The target was the SR1 protein, or possibly a single domain of it. The site in question was a surface of strands and loops with one helical residue, mixing hydrophobic and charged side chains.

Target sequence: MLTIKCADCKTKIMKYKKIGRGKVLRCYRDRITRLYDYKVEGDELKCGNCGNVIGDIEKKQVDMNQHSFTYSGHKEKK

The binder was a 124-residue nanobody with this starting sequence: QVQLQESGGGLEQAGDSLRLSCAASGLTSRYAESGWFRQAPGKEREFVAYIDWSGGSTYYTNSVKGRFTISRDNAKNTVYLQMNSLKPEDTAVYYCARGLLINGTLSPSYNSYWGQGTQVTVSS

Predicted structure:
């Protein structure tokens, strides 16, 4: 389970169940287990505190902006 | 920016029907999900109804199942709450919300876009 935070202001955005090792390129919507401070404007997921664009919202996933977030916690094995 | 405006609230008798509307304007997401919440005096805001971006999945709190129906018109960026068989316990300020949801449910603690609310009062 990962905690994803805004890289600019450190605000908590979500908890995410990352399966497998590697970069967090996408957050699949059905693996997002908790949401905190966020905004949705157009198809952009933004930090709710500062408006930094965290990623682009698609039908089944959020395509993550690799410069916009940090994360901590453990990635899951399948 | 997204702005949400609720309308359609009012004073009703128990057993009557009322339809709430929530019009969205600005940079609305094609894939954002919507819901209705309500807050009675002295109580915390509670979830009422949810609809996904496609209209294919809906959820209702148990106290309104079978009486309330959520729907959406994507061409008008508008979400509706049809409220039938109203009860005095439905008295509250009703808020619509848009955001990204987990498991098809909006959380009242999320920083989604919220409207200013519309009062529904049901007398016995």
């Amino acid at each position: 389970m990962l905690t994803i935070k805004c890289a600019d202001c450190k605000t908590k955005i979500m908890k995410y169940k990352k399966i497998g090792r590697g970069k967090v390129l996408r957050c699949y919507r059905d693996r997002i287990t908790r949401l905190y401070d966020y905004k949705v404007e157009g198809d952009e997921l933004k930090c709710g505190n500062c408006g930094n664009v965290i990623g682009d919202i698609e039908k089944k996933q959020v395509d993550m902006n690799q410069h916009s977030f940090t994360y901590s916690g453990h990635k899951e094995k399948k | 920016q997204v702005q949400l405006q609720e309308s359609g609230g009012g004073l009703e008798q128990a057993g009557d029907s009322l339809r709430l509307s929530c019009a969205a304007s600005g940079l609305t997401s094609r894939y954002a999900e919507s819901g209705w919440f309500r807050q009675a005096p002295g109580k915390e805001r509670e979830f009422v109804a949810y609809i996904d971006w496609s209209g294919g999945s809906t959820y209702y709190t148990n106290s309104v199942k079978g009486r309330f129906t959520i729907s959406r018109d994507n061409a008008k960026n508008t979400v509706y709450l049809q409220m039938n068989s109203l009860k005095p316990e439905d008295t509250a300020v009703y808020y619509c919300a848009r955001g990204l949801l987990i498991n098809g449910t909006l959380s009242p603690s999320y920083n989604s876009y919220w409207g200013q609310g519309t009062q529904v009062t049901v007398s016995s």

Numbering ran sequentially along each chain and followed no antibody scheme. All structures were computed, so every effect on binding should be read as a prediction rather than a measurement. A script made each mutant from the best design so far, called the incumbent.

## Mutant 1: Y31N/I102Q/Y113L

Predicted affinity for Y31N/I102Q/Y113L was compromised. The substitutions removed a tyrosine each from CDR1 and CDR3 and made a hydrophobic CDR3 position polar. Neither this mutant nor the starting design could be placed reliably on the target, so contacts could not explain the difference.

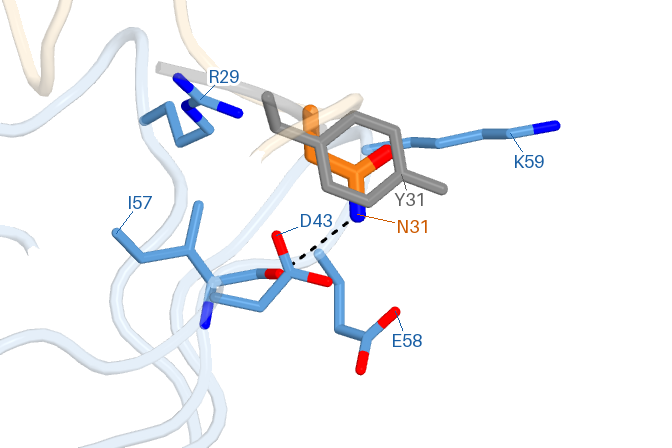
Binder Y31N near target R29, D43, I57, E58 and K59, with the old side chain gray, the new one orange and target residues blue. Dashes in these pictures mark polar contacts in a single prediction; only those that persist from model to model count as bonds in the text.

## Mutant 2: A32I/E33D/Y110T

The model indicated that A32I/E33D/Y110T strengthened the interface, and this mutant became the incumbent. The binder now had a well-defined position. In CDR1, its I32 packed against target V40, and its D33 formed a salt bridge with target R29. T110, in CDR3, made no consistent contact. The hydrophobic match and the charge pair plausibly helped anchor CDR1, though this mutant could not separate the three substitutions.

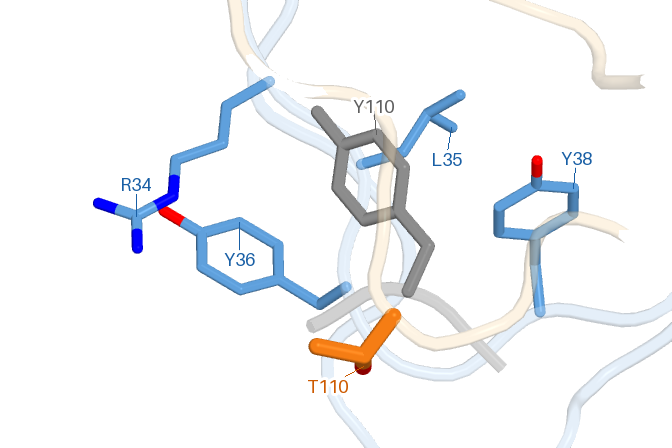
Binder Y110T with target R34, L35, Y36 and Y38.

## Mutant 3: S112G

With S112G, computed target engagement was comparable to that of the incumbent, which was retained. This CDR3 residue only grazed target Y38, whether it was serine or glycine, suggesting that the hydroxyl contributed little.

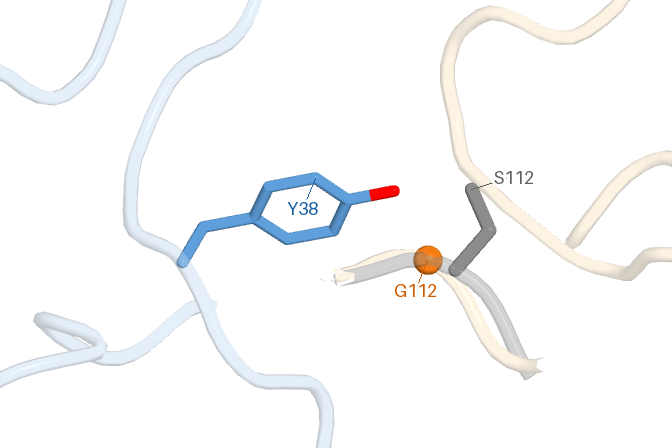
Binder S112G beside target Y38.

## Mutant 4: D33H/S109A/N111T

D33H/S109A/N111T was predicted to make a looser binder than the incumbent. Histidine offered target R29 a hydrogen bond in place of the salt bridge, and binder L100 stopped packing against that arginine, although binder S29 gained a hydrogen bond to target D43. Binder positions 109 and 111 stayed marginal. Losing the negative charge opposite the arginine was a plausible cost.

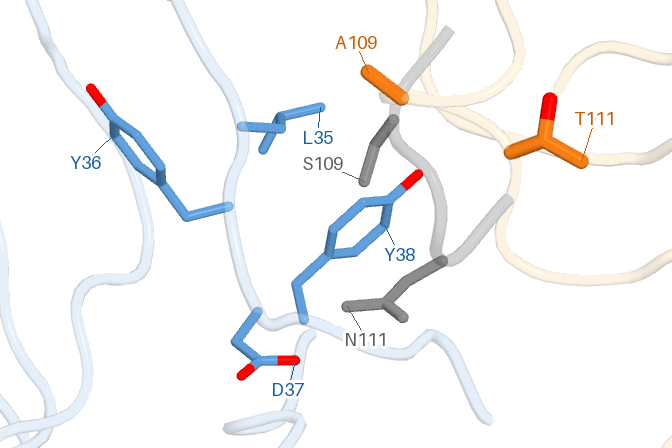
Binder S109A/N111T with target L35, Y36, D37 and Y38.

## Mutant 5: Y31E/D33N/L101F

For Y31E/D33N/L101F, modelled binding deteriorated sharply, and no reliable pose remained. In the incumbent, binder Y31 had lain against target I57, E58 and K59, with a backbone hydrogen bond to target R29. Binder D33 had paired with that arginine, and L101 had packed against target I32 and L35. An aromatic ring, a charge and an aliphatic contact changed together, so none could be blamed alone.

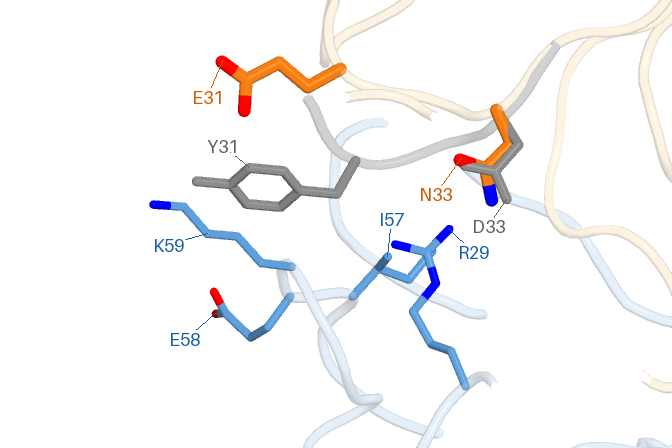
Binder Y31E/D33N laid onto the earlier design's pose, with target R29, I57, E58 and K59.

## Mutant 6: R30S/S112A

Computed affinity for R30S/S112A was compromised. Binder R30 had engaged target D43 through packing, a salt bridge and a backbone hydrogen bond, and serine kept only the last. Binder A112 gained packing and a backbone hydrogen bond with target Y38, while binder S29 bonded to target D43. These gains apparently did not make up for the long, positive side chain.

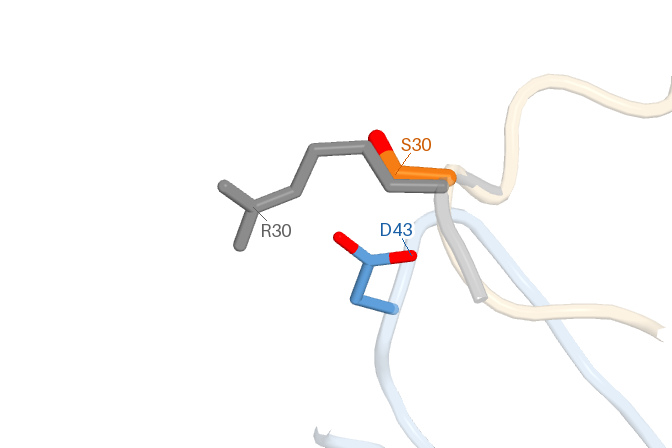
Binder R30S beside target D43.

## Mutant 7: L100V/L101I/L106N

In the model, L100V/L101I/L106N weakened the interface. Binder L100 had reached target R29, L35, Y38, L45 and I57. The shorter valine packed against only L35 and I57, and its backbone bonded to target R29 instead of Y38. Binder I101 preserved the contacts with target I32 and L35, and N106 lost a glancing touch on target T33. Reduced reach at position 100 seemed the likeliest cause.

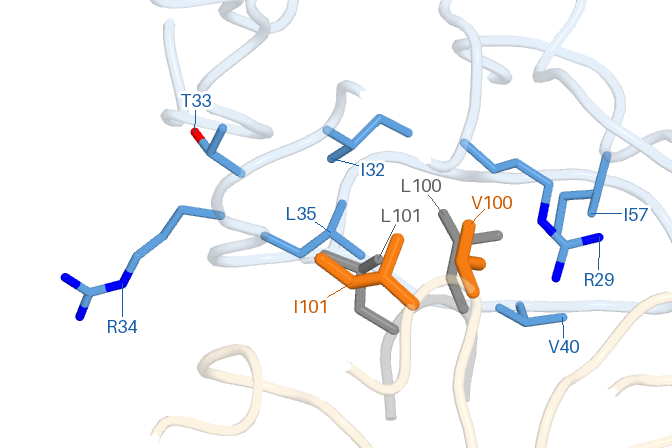
Binder L100V/L101I with target R29, I32, T33, R34, L35, V40 and I57.

## Mutant 8: S54D/T105R

With S54D/T105R, predicted target engagement improved, and both substitutions were carried forward. Neither position, one in CDR2 and one in CDR3, held a stable target contact before or after, but the pose shifted. Binder L27 gained packing against target G42, as did binder I102 against target T33 and L35. Binder W53 lost its hydrogen bond to the target K59 backbone, and binder L100 its packing against target R29. The benefit appeared to be indirect.

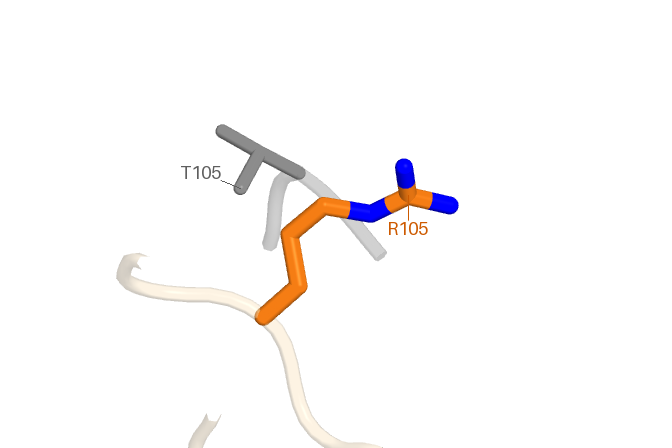
Binder T105R, with the old binder laid onto the new pose and no target residue close enough to draw.

## Mutant 9: I102V/S109N

I102V/S109N was expected to make a far looser binder than the new incumbent. Valine kept contact with target T33 and L35 but exchanged hydrophobic target I32 for R34. Binder S109, which by now packed against and hydrogen-bonded to target Y38, disengaged when it became asparagine. Binder N103, S107 and N111 lost contacts too, suggesting a disturbance along much of CDR3.

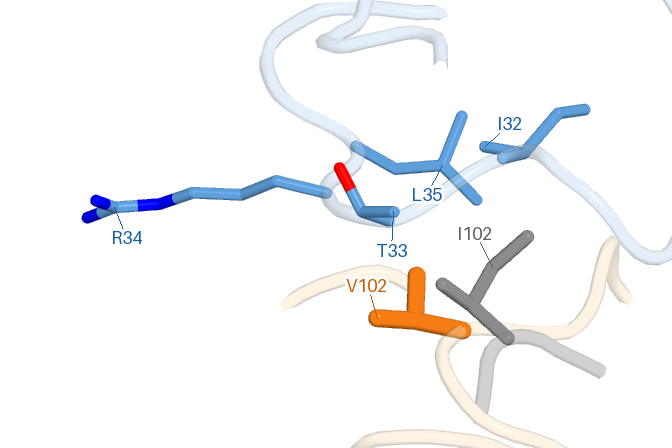
Binder I102V with target I32, T33, R34 and L35.

## Mutant 10: D33E

For D33E, a return to the starting residue, predicted binding deteriorated greatly. The salt bridge with target R29 survived, and binder I32 and T110 even gained contacts. However, binder L100 lost its backbone hydrogen bond to target Y38, N103 its bond to target T33, and S107 its packing against target L35. This lone substitution showed that charge was not sufficient. Glutamate's extra methylene may have changed how the loops sat on the target.

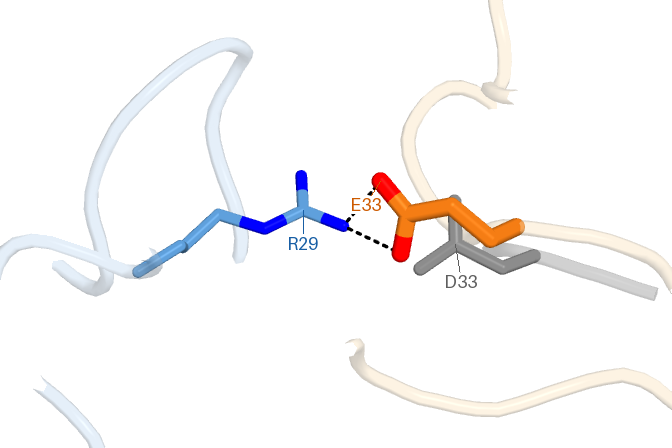
Binder D33E beside target R29.

## Mutant 11: S29T/L100Q/N111K

Predicted affinity for S29T/L100Q/N111K was severely compromised, and the binder could no longer be placed with confidence. Its S29 had bonded to the target G42 backbone, L100 had packed against target L35 and Y38, and N111 had rested on target K39. A polar glutamine on a hydrophobic patch and a lysine beside another lysine were both plausible penalties, though neither was isolated.

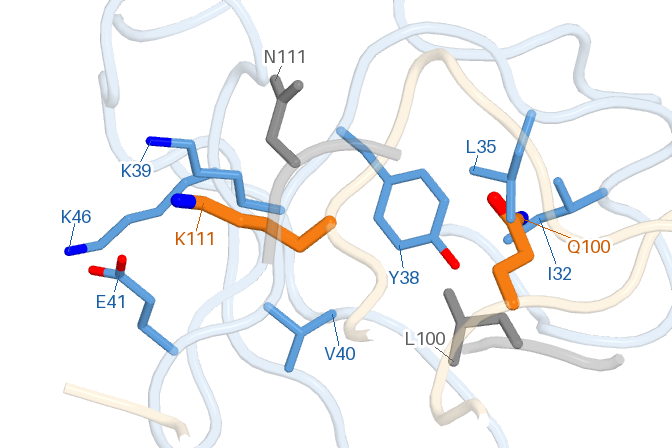
Binder L100Q/N111K laid onto the earlier design's pose, with target residues including L35, Y38, K39 and V40.

## Mutant 12: D33E/S107T

According to the model, D33E/S107T greatly weakened the interface. Glutamate again kept the salt bridge with target R29. Binder S107 had packed against target L35 and made a backbone hydrogen bond to target Y38, whereas threonine held neither contact. Binder N103, S109 and N111 also lost interactions. Because D33E alone had been very costly, the share due to S107T remained unclear.

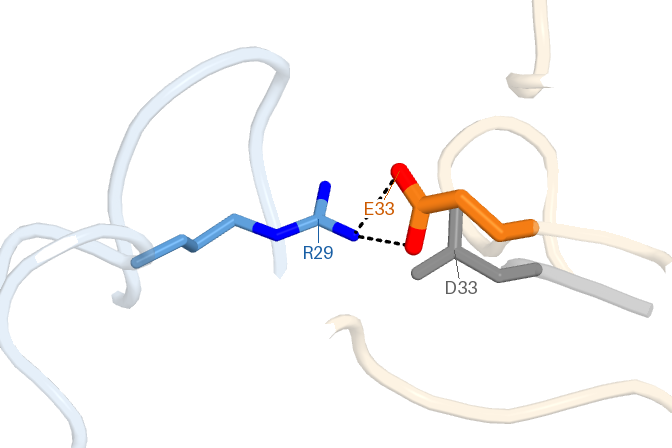
The binder's D33E substitution with target R29.

## Mutant 13: S34M

With S34M, computed target engagement improved greatly, making this mutant the incumbent. Neither serine nor methionine steadily touched the target. Elsewhere, binder R30 gained a salt bridge with target E58, and binder W53 and R98 gained hydrogen bonds to the backbones of target K59 and V40, respectively. Binder L27 lost its packing against target G42, and N103 its bond to target T33. Methionine may have supported the loops from within the nanobody, although the contacts did not establish this.

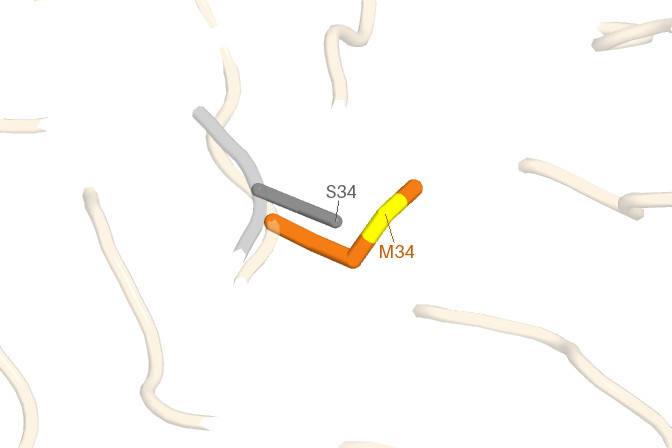
Binder S34M, with no target residue near enough to draw.

## Mutant 14: T28Y/Y31K/G99M

T28Y/Y31K/G99M was predicted to make a much looser binder, with no dependable pose. Binder T28 and G99 had only brushed target G42 and Y38, respectively, and both became bulky. Lysine replaced the ring that had lain against target I57, E58 and K59, bringing positive charge to a position near target R29 and K59. Crowding, repulsion or lost aromatic packing could each have contributed.

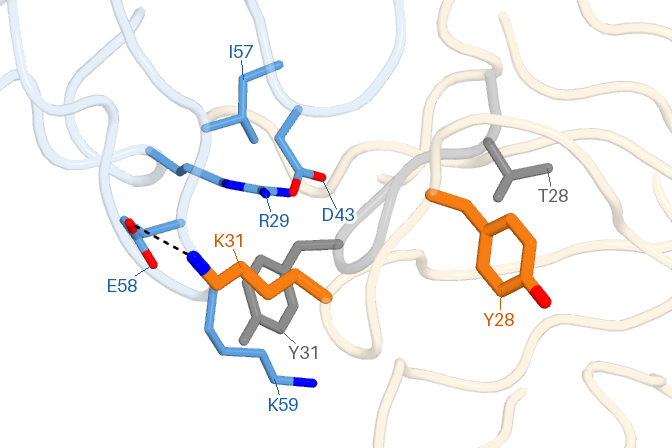
Binder T28Y/Y31K with target R29, D43, I57, E58 and K59.

## Mutant 15: G99D/S107G

For G99D/S107G, modelled binding deteriorated steeply. Binder D99 gained packing against target Y38 and V40 and a backbone hydrogen bond to Y38, while G107 lost serine's hold on target L35 and Y38. The pose shifted, bringing binder L101 and L106 into contact but costing L27, R98 and L100 interactions with target G42, V40 and Y38, respectively. The new contacts seemingly came at the expense of a better arrangement.

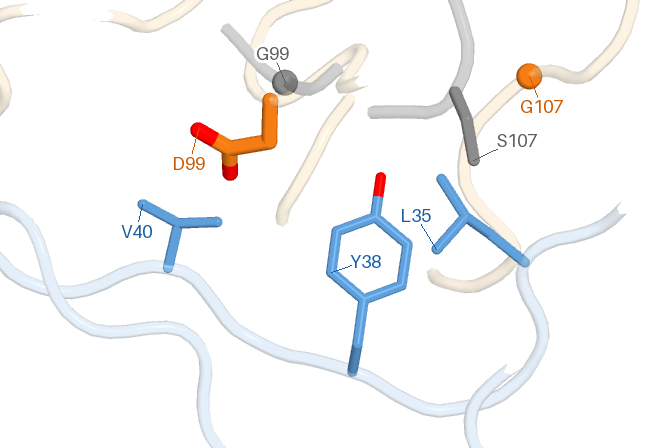
Binder G99D/S107G with target L35, Y38 and V40.

## Mutant 16: R98M/N111W

Expected affinity for R98M/N111W was heavily compromised, and the binder's placement became uncertain. Its R98 and N111 had both hydrogen-bonded to the target V40 backbone while packing against target V40 and K39, respectively. Methionine could not donate such a bond and tryptophan was much larger than asparagine, so the pair probably suited this stretch of backbone poorly.

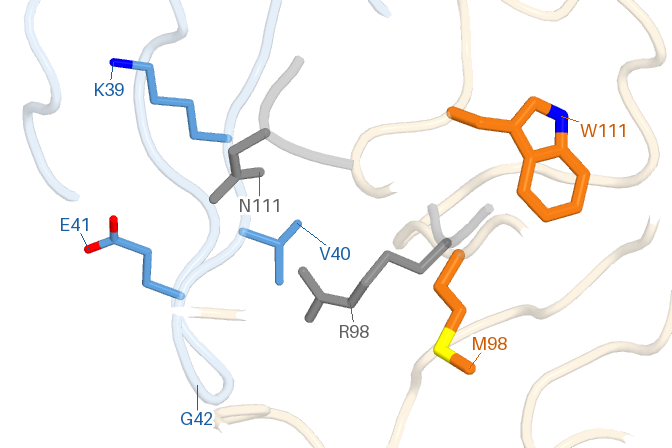
Binder R98M/N111W laid onto the earlier design's pose, with target K39, V40, E41 and G42.

## Mutant 17: R30H/W53T

The model indicated that R30H/W53T left a far weaker interface. Histidine still packed against and hydrogen-bonded to target D43, but arginine's salt bridges with target D43 and E58 were gone. Threonine lost tryptophan's packing and hydrogen bond with target K59. Binder D54 formed a salt bridge with that lysine, apparently too little to offset these losses and further ones at binder L27, R98 and L100.

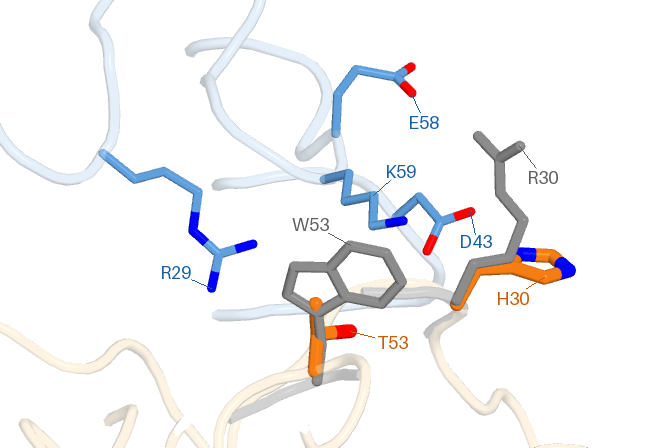
Binder R30H/W53T with target R29, D43, E58 and K59.

## Mutant 18: S29Y/S109V

With S29Y/S109V, predicted target engagement fell far below that of the incumbent. Binder Y29 packed against target V40 and G42 but lost serine's hydrogen bond to the G42 backbone. Binder V109 packed against target Y38 and V40 but lost the backbone bond to Y38. Binder L27 and R30 also lost interactions. Bulkier side chains seemed a poor exchange for the hydrogen bonding that the serines had allowed.

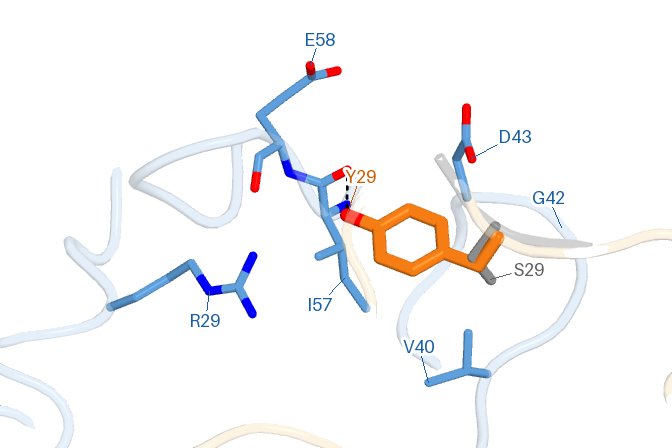
Binder S29Y with target R29, V40, G42, D43, I57 and E58.

## What the target wanted

The best design overall was mutant 13, which carried A32I/E33D/S34M/S54D/T105R/Y110T. Its interface was modelled with confidence, and its predicted binding was far better than that of the start.

Final sequence: QVQLQESGGGLEQAGDSLRLSCAASGLTSRYIDMGWFRQAPGKEREFVAYIDWDGGSTYYTNSVKGRFTISRDNAKNTVYLQMNSLKPEDTAVYYCARGLLINGRLSPSTNSYWGQGTQVTVSS

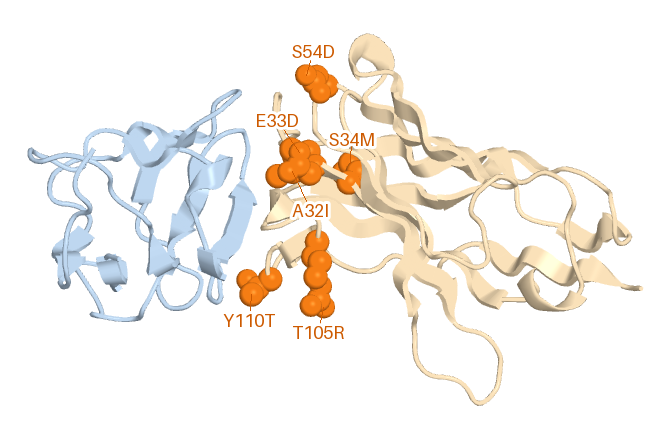
The whole final complex, with the target pale blue, the binder pale orange and the side chains that differ from the start as orange spheres.

In CDR1, the predictions favored aspartate at binder position 33 opposite target R29, and methionine at 34 despite its lack of steady target contact. Only these two preferences were isolated by single substitutions, and the rest were inferred from combined ones. They included arginine at 30 for target D43 and E58, tyrosine at 31 against target I57, E58 and K59, isoleucine at 32 on target V40, and a small serine at 29 bonding to the target G42 backbone. In CDR2, tryptophan at 53 lay against target K59.

In CDR3, the predictions favored leucine at 100 and isoleucine at 102 over the hydrophobic patch around target L35. Small polar residues at binder positions 107, 109 and 110 allowed backbone hydrogen bonds with target Y38, while binder R98 and N111 supplied hydrogen bonds to the target V40 backbone.

The predictions disfavored lengthening or neutralizing binder D33, replacing R30 or Y31, shortening the CDR3 hydrophobic residues or making them polar, and adding bulk at binder positions 29, 99, 107, 109 or 111. Several poorer mutants gained new contacts, so an added contact was a weak guide unless the existing network also survived.